# Substitutions in a minibinder against an Imm70 family immunity protein

The target was an Imm70 family immunity protein from Pseudomonadota.

Target sequence: MTIALKQENVITEIGPGGILHSLCSTIAYRLESGKWGEKYPLIMNGLYQGMLGQKDAGLALAEMQAIKEGLSQLKLDQVIWDIENPLQLPPWGLNVGGDLKNIDSYYVTTSGRNLVNEIIDNLESLKEFGGTLEIISYDGRPPVL

Starting binder: NIEEIEEEFEERMEKLGAKGLSKKNYRRVRYFFEKAIKRGRYNFYIVVEKDGKVIEYIRFSIV

Predicted starting complex, target first:
Amino acid sequence: MTIALKQENVITEIGPGGILHSLCSTIAYRLESGKWGEKYPLIMNGLYQGMLGQKDAGLALAEMQAIKEGLSQLKLDQVIWDIENPLQLPPWGLNVGGDLKNIDSYYVTTSGRNLVNEIIDNLESLKEFGGTLEIISYDGRPPVL
Amino acid sequence: NIEEIEEEFEERMEKLGAKGLSKKNYRRVRYFFEKAIKRGRYNFYIVVEKDGKVIEYIRFSIV
Repeated sequence: MTIALKQENVITEIGPGGILHSLCSTIAYRLESGKWGEKYPLIMNGLYQGMLGQKDAGLALAEMQAIKEGLSQLKLDQVIWDIENPLQLPPWGLNVGGDLKNIDSYYVTTSGRNLVNEIIDNLESLKEFGGTLEIISYDGRPPVL
Repeated sequence: NIEEIEEEFEERMEKLGAKGLSKKNYRRVRYFFEKAIKRGRYNFYIVVEKDGKVIEYIRFSIV
């Protein structure tokens, strides 16, 4: 099942849900000392497990910016596929590209966009224009036009 | 050039405005368009919904 970020009438495709789960598992294990949501609750509990409104967007943006900085300091072998199974390798292994340097760039959407940046852009938009931001299941096909 | 790309965007958004986008949702779509230009993205998608139905699918390719 493909997931996406939905913010009112804009949908930002992510891809398989396992990629976002791995991103959050890596955040919890490496940046939160294994304690899910203790340091970044708006991202880890609010967005990942629910939804965010405009009132939380500024603080969530600050959390995600701190997450981006933390991920940029992690090497690719520090990826956690699943926090409940920290030694489990990703389905495609650890060799995902020749030019990747850190975990900030490791997570890429199906359309080839940096996942961390897509989340940041969505939070900036939520802060500016209001509404809600949530994760949805998408049927995995763009509409035919 | 950027001015020609902006004019194409405005033309497409005018057609979407006629389909009932609110001012805030129009500005939201414009925000993501401007981000795609700034980041040098190859592709992105905007799906426009009304009453839970997709009424328009916008695909931009920036090379």

Every structure and binding outcome described here was computed rather than measured.

## Round 1: asparagine 25 to serine, glutamate 49 to valine

With these substitutions, the binder was predicted to hold the target about as tightly as before, so the starting design remained the running best. Ser25, in the binder's second helix, hydrogen-bonded to the target's Asn9, which Asn25 had only rested against. Val49, on the first strand, gave up a salt bridge to target Lys6 but gained a backbone hydrogen bond with Asn9. Gains and losses may have cancelled.

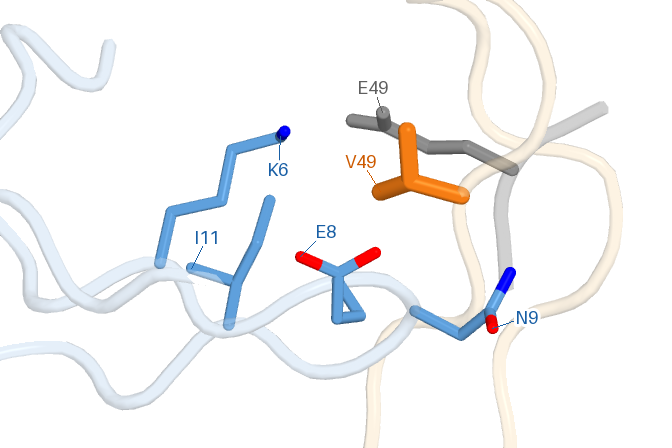
Glutamate 49 to valine near target Lys6, Asn9 and Ile11, with the old side chain gray, the new one orange and target residues blue. Dashes in these pictures mark polar contacts in a single prediction; the discussion ignores those that don't recur across predictions.

## Round 2: asparagine 25 to arginine, tyrosine 31 to alanine, alanine 36 to threonine, phenylalanine 44 to histidine

This variant was a weaker predicted binder than the running best. Tyr31 had lain across the target's Asp121, Ser125 and Phe129 and hydrogen-bonded to Glu124, whereas little Ala31 reached only Phe129. Arg25 still met target Asn9, while Thr36 and His44 only grazed the target. Losing the ring at 31 plausibly hurt, though it was not tested alone.

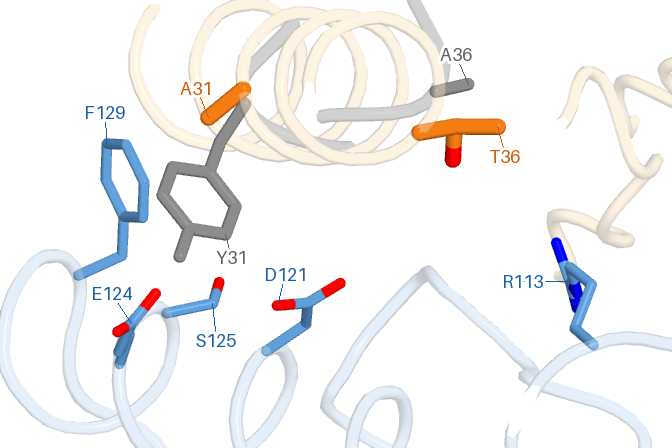
Tyrosine 31 to alanine and alanine 36 to threonine, with target Arg113, Glu124 and Phe129.

## Round 3: tyrosine 31 to histidine, glutamate 49 to lysine

When the binder carried this pair, its computed affinity fell. His31 kept target Ser125 and Phe129 but lost Asp121 and Glu124. Lys49 made no stable contact, perhaps repelled by the target's Lys6, and the binder shifted position.

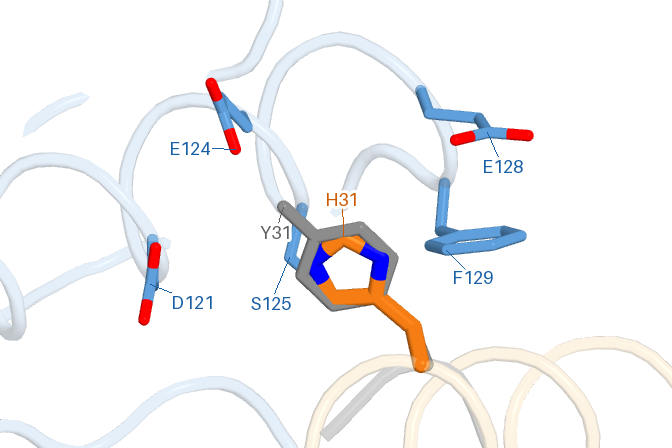
Tyrosine 31 to histidine beside target Glu124, Ser125 and Phe129.

## Round 4: leucine 21 to phenylalanine, arginine 27 to lysine

Modelled engagement of the target was essentially unchanged, and neither substitution was kept. Loop residue 21 still only brushed target Asn9. Lys27 stayed against target Phe129 but lacked arginine's salt bridge to Glu128, suggesting that bridge was dispensable.

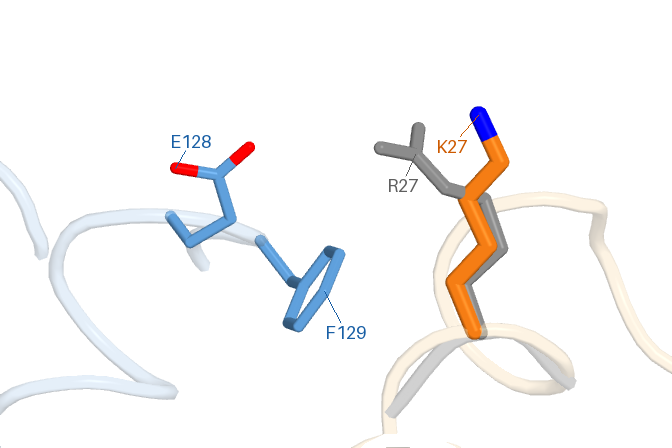
Arginine 27 to lysine near target Glu128 and Phe129.

## Round 5: arginine 28 to threonine, phenylalanine 44 to tyrosine

This variant was expected to bind more weakly than the running best, and no reliable complex emerged. Arg28 had hydrogen-bonded and nestled between the target's Gln7–Val10 stretch and Phe129, while Phe44 had leaned on Arg113. Threonine may have been too small for the space at 28.

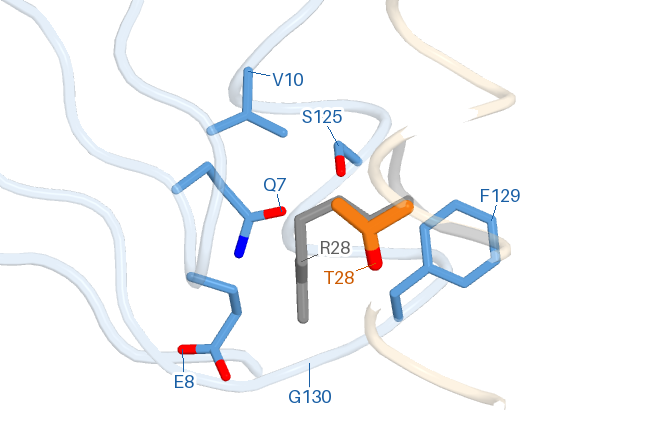
Arginine 28 to threonine among target Gln7, Val10 and Phe129.

## Round 6: arginine 28 to isoleucine, tyrosine 31 to phenylalanine, phenylalanine 32 to leucine, asparagine 43 to valine

Together these improved predicted binding, and the variant became the running best. Ile28 lost arginine's hydrogen bonds but still touched the target's Gln7, Glu8, Val10 and Phe129. Phe31 lay along Glu124, Ser125 and Phe129, Leu32 retained only Asp121, and Val43 remained peripheral. Nonpolar side chains probably suited the hydrophobic Val10 and Phe129, although no single substitution could take the credit.

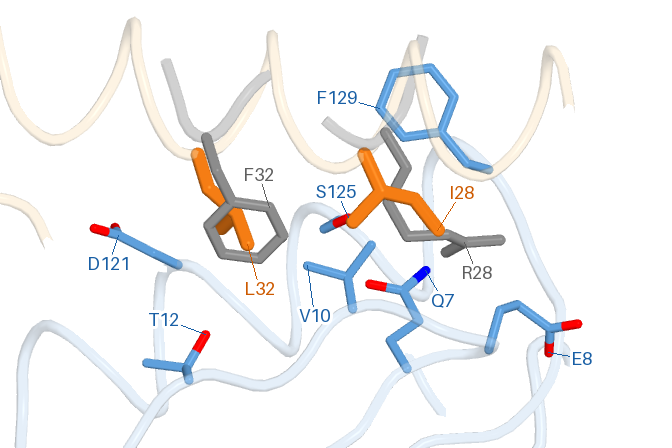
Arginine 28 to isoleucine and phenylalanine 32 to leucine, with target Val10, Asp121 and Phe129.

## Round 7: alanine 36 to histidine, arginine 39 to threonine

With these in place, the target was predicted to be held far more weakly, in no dependable orientation. The binder's Arg39 had hydrogen-bonded to target Asn117 and formed a salt bridge with Asp121, a bridge that neutral threonine could not make. Histidine also added bulk where Ala36 had made no lasting contact.

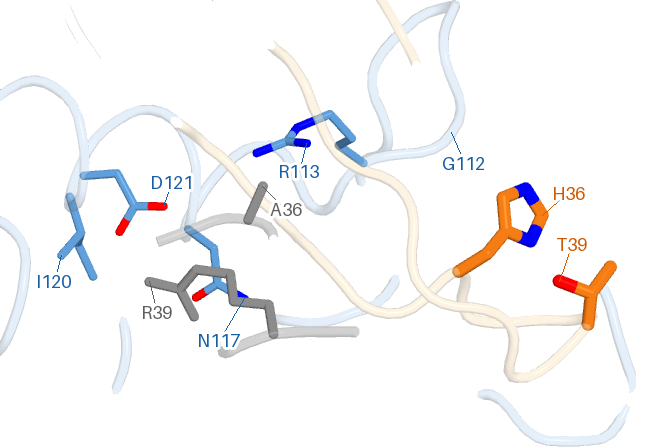
Arginine 39 to threonine and alanine 36 to histidine, overlaid on the earlier pose near target Asn117 and Asp121.

## Round 8: valine 43 to isoleucine, glutamate 49 to glutamine

This variant was about level with the running best in computed binding and was not kept. Ile43 gained a hydrogen bond from its backbone to target Arg113. Gln49 lost the Lys6 salt bridge but preserved backbone pairing with Asn9 and packing against Ile11, so a negative charge again seemed optional there.

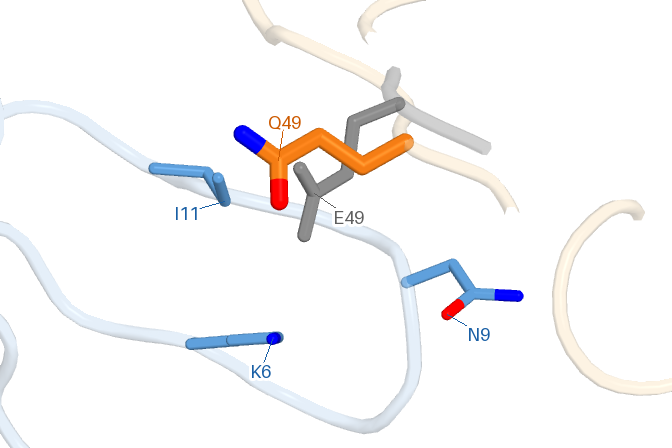
Glutamate 49 to glutamine beside target Lys6, Asn9 and Ile11.

## Round 9: arginine 27 to isoleucine, lysine 35 to tryptophan, valine 48 to asparagine, valine 54 to methionine

Carrying all four, the binder's predicted affinity fell sharply, and its placement became uncertain. Arg27 had touched target Phe129, while the two valines had contributed little directly. Replacing Lys35, which had formed a salt bridge with target Glu124, with a bulky neutral ring was one likely cause.

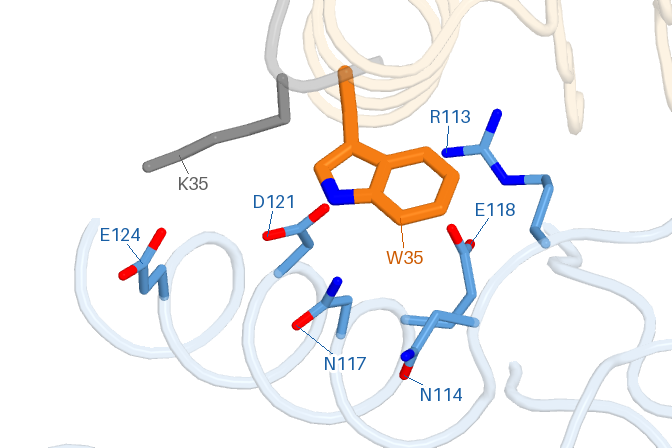
Lysine 35 to tryptophan, overlaid on the earlier pose near target Asp121 and Glu124.

## Round 10: isoleucine 28 to phenylalanine, alanine 36 to proline

Modelled engagement waned greatly, leaving no trustworthy complex. Phenylalanine may have crowded the space Ile28 had filled between target Val10 and Phe129. Proline, which lacks a backbone amide hydrogen, may also have disrupted the binder's helix.

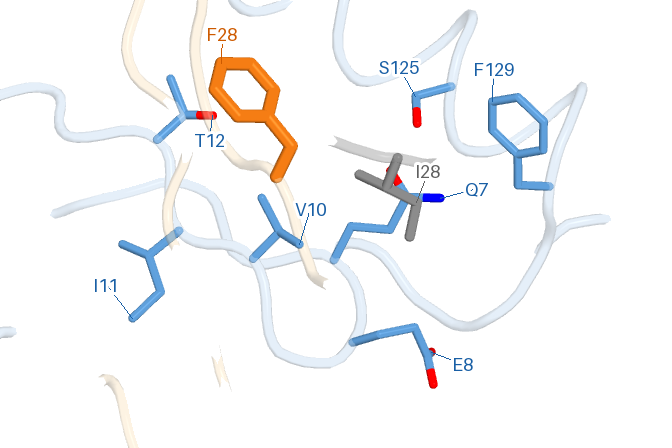
Isoleucine 28 to phenylalanine, overlaid on the earlier pose near target Val10 and Phe129.

## Round 11: alanine 36 to leucine, arginine 39 to proline

This variant was expected to bind far more weakly than the running best, and it could not be placed with confidence. As in round 7, position 36 grew while the side chain that had gripped target Asn117 and Asp121 disappeared. Proline could additionally have distorted the helix.

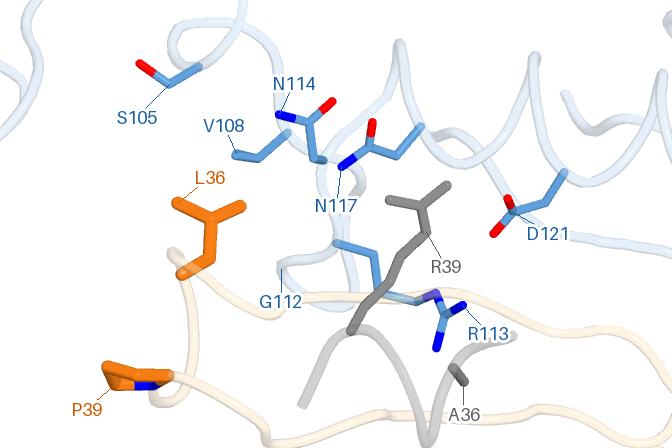
Arginine 39 to proline and alanine 36 to leucine, overlaid on the earlier pose near target Arg113, Asn117 and Asp121.

## Round 12: isoleucine 28 to tryptophan, glycine 52 to threonine

The pair severely impaired predicted binding and gave no convincing arrangement. Tryptophan was perhaps too broad for Ile28's site beside target Val10 and Phe129. Gly52 had no stable target contact, but replacing it could have strained a binder loop.

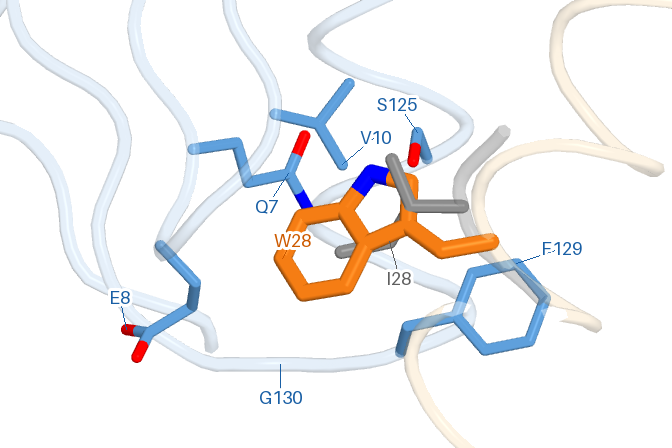
Isoleucine 28 to tryptophan among target Gln7, Val10 and Phe129.

## Round 13: asparagine 25 to tyrosine, isoleucine 28 to arginine

With these substitutions, the computed hold on the target weakened. Arg28 recovered hydrogen bonds to target Gln7 and Gly130. Tyr25, however, merely rested on Glu8 and Asn9, losing the hydrogen bonds to Asn9 that Asn25 made in the running best. The restored bonds apparently did not compensate.

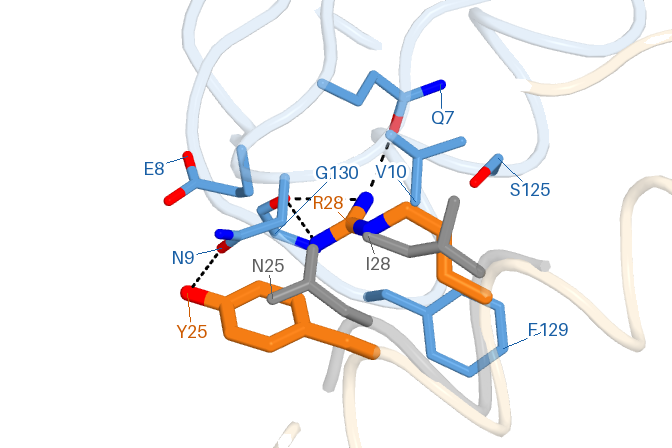
Isoleucine 28 to arginine and asparagine 25 to tyrosine, with target Gln7, Asn9 and Gly130.

## Round 14: asparagine 1 to glycine, asparagine 25 to serine

This variant was a stronger predicted binder and became the running best. Ser25 kept the hydrogen bonds to target Asn9, while the binder's Leu21 settled against Asn9 and its Lys24 against Phe129. Position 1 stayed out of contact, so the smaller serine may have allowed a closer fit, though it had brought no net gain alongside Val49 in round 1.

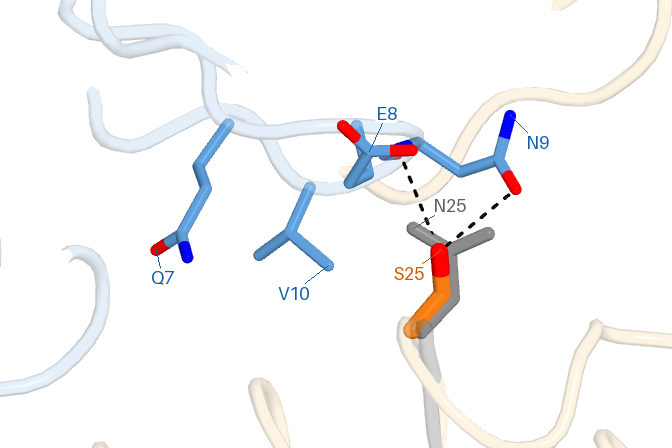
Asparagine 25 to serine beside target Glu8, Asn9 and Val10.

## Round 15: leucine 32 to isoleucine, lysine 35 to glutamate

When the binder carried these, its predicted affinity dropped steeply. Ile32 touched target Asp121 as leucine had. Glu35, however, replaced the salt bridge to Glu124 with a negative charge close to both Asp121 and Glu124, making repulsion the likeliest explanation.

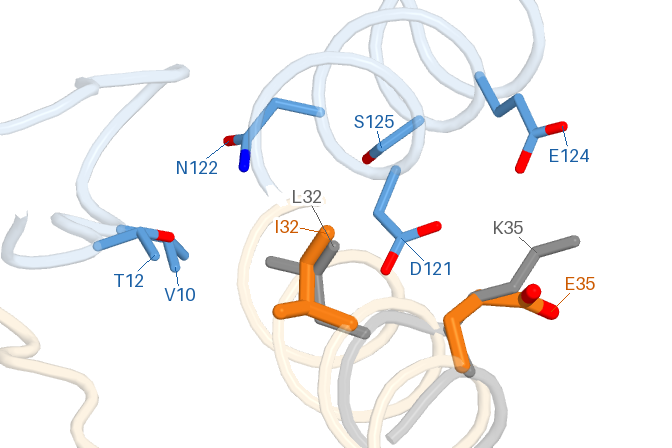
Leucine 32 to isoleucine and lysine 35 to glutamate, facing target Asp121 and Glu124.

## Round 16: isoleucine 28 to tyrosine, phenylalanine 31 to glutamate, tyrosine 42 to methionine, valine 48 to isoleucine

Computed engagement waned drastically, and no credible complex formed. Position 28 again received a large ring, and an acid replaced the phenylalanine that had covered target Glu124, Ser125 and Phe129. Either could have done the damage, whereas positions 42 and 48 had scarcely met the target.

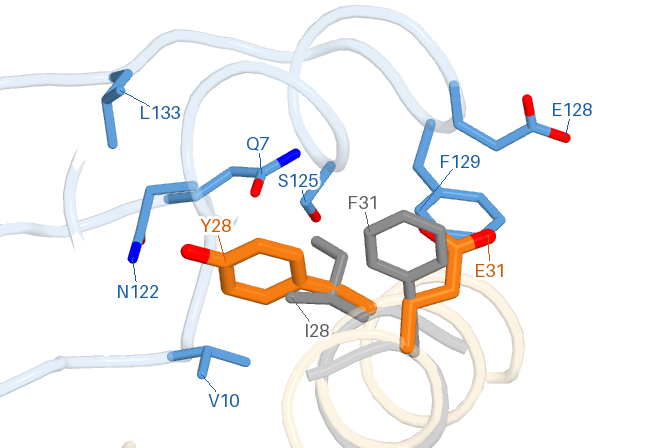
Isoleucine 28 to tyrosine and phenylalanine 31 to glutamate, overlaid on the earlier pose near target Val10, Glu128 and Phe129.

## Round 17: valine 47 to isoleucine, tyrosine 57 to arginine

This variant was expected to bind more strongly and became the running best. Like valine, Ile47 paired its backbone with target Ile11 and packed against Ile11 and Tyr138, perhaps more fully. Position 57, on the binder's second strand, moved from target Arg141 to Pro142. Such similar contacts did not clearly explain the gain.

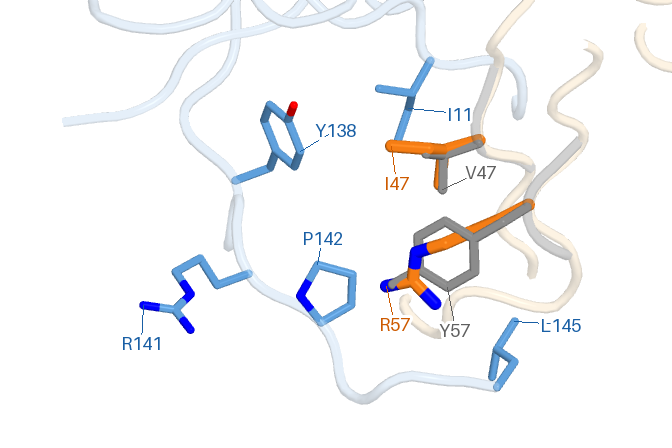
Valine 47 to isoleucine and tyrosine 57 to arginine, with target Ile11, Tyr138 and Pro142.

## Round 18: lysine 24 to histidine, glutamate 49 to tyrosine

This pair greatly impaired predicted binding. His24 retained lysine's contacts with target Glu8 and Phe129. Tyr49 reached target Pro143 but lost Lys6, and the binder's Ser25 no longer hydrogen-bonded to Asn9. Since valine and glutamine had been tolerated without the Lys6 bridge, disturbance around Asn9 seemed the better explanation.

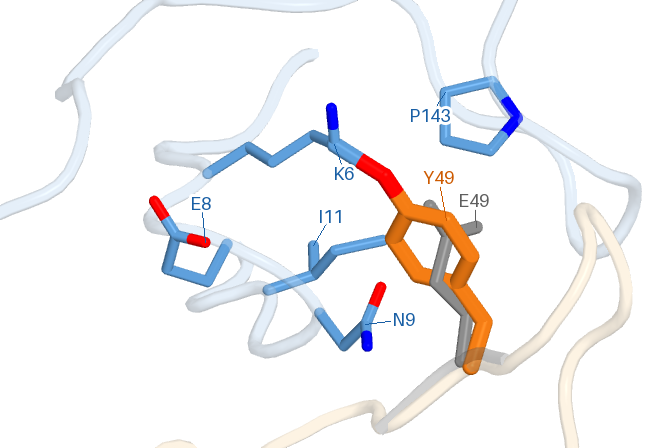
Glutamate 49 to tyrosine near target Lys6, Asn9 and Pro143.

## The overall best design

The round 17 design, which combined the substitutions of rounds 6, 14 and 17, was predicted to bind far better than the start, with a confidently modelled interface.

Final binder: GIEEIEEEFEERMEKLGAKGLSKKSYRIVRFLFEKAIKRGRYVFYIIVEKDGKVIERIRFSIV

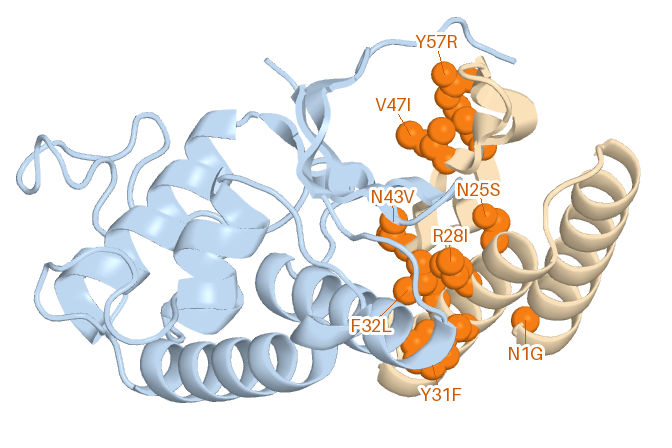
The final complex, with the target pale blue, the binder pale orange and side chains that differ from the start as orange spheres.

## What the target wants from a binder

Along the binder's second helix, the predictions favored a small hydrogen-bonding residue at 25 for target Asn9, a medium-sized aliphatic at 28 between Val10 and Phe129, and a phenyl ring at 31 over Ser125 and Phe129. Positive side chains at 35 and 39 complemented the target's acidic Glu124 and Asp121.

On the binder's first strand, they favored backbone pairing from 47 and 49 to target Ile11 and Asn9, with a branched hydrophobic side chain at 47 and glutamate, glutamine or valine at 49.

They disfavored aromatic rings or threonine at 28, acids at 31 or 35, loss of Arg39, anything larger than alanine at 36, helix prolines, and lysine or tyrosine at 49. Because substitutions always came in groups, each of these preferences remained an inference.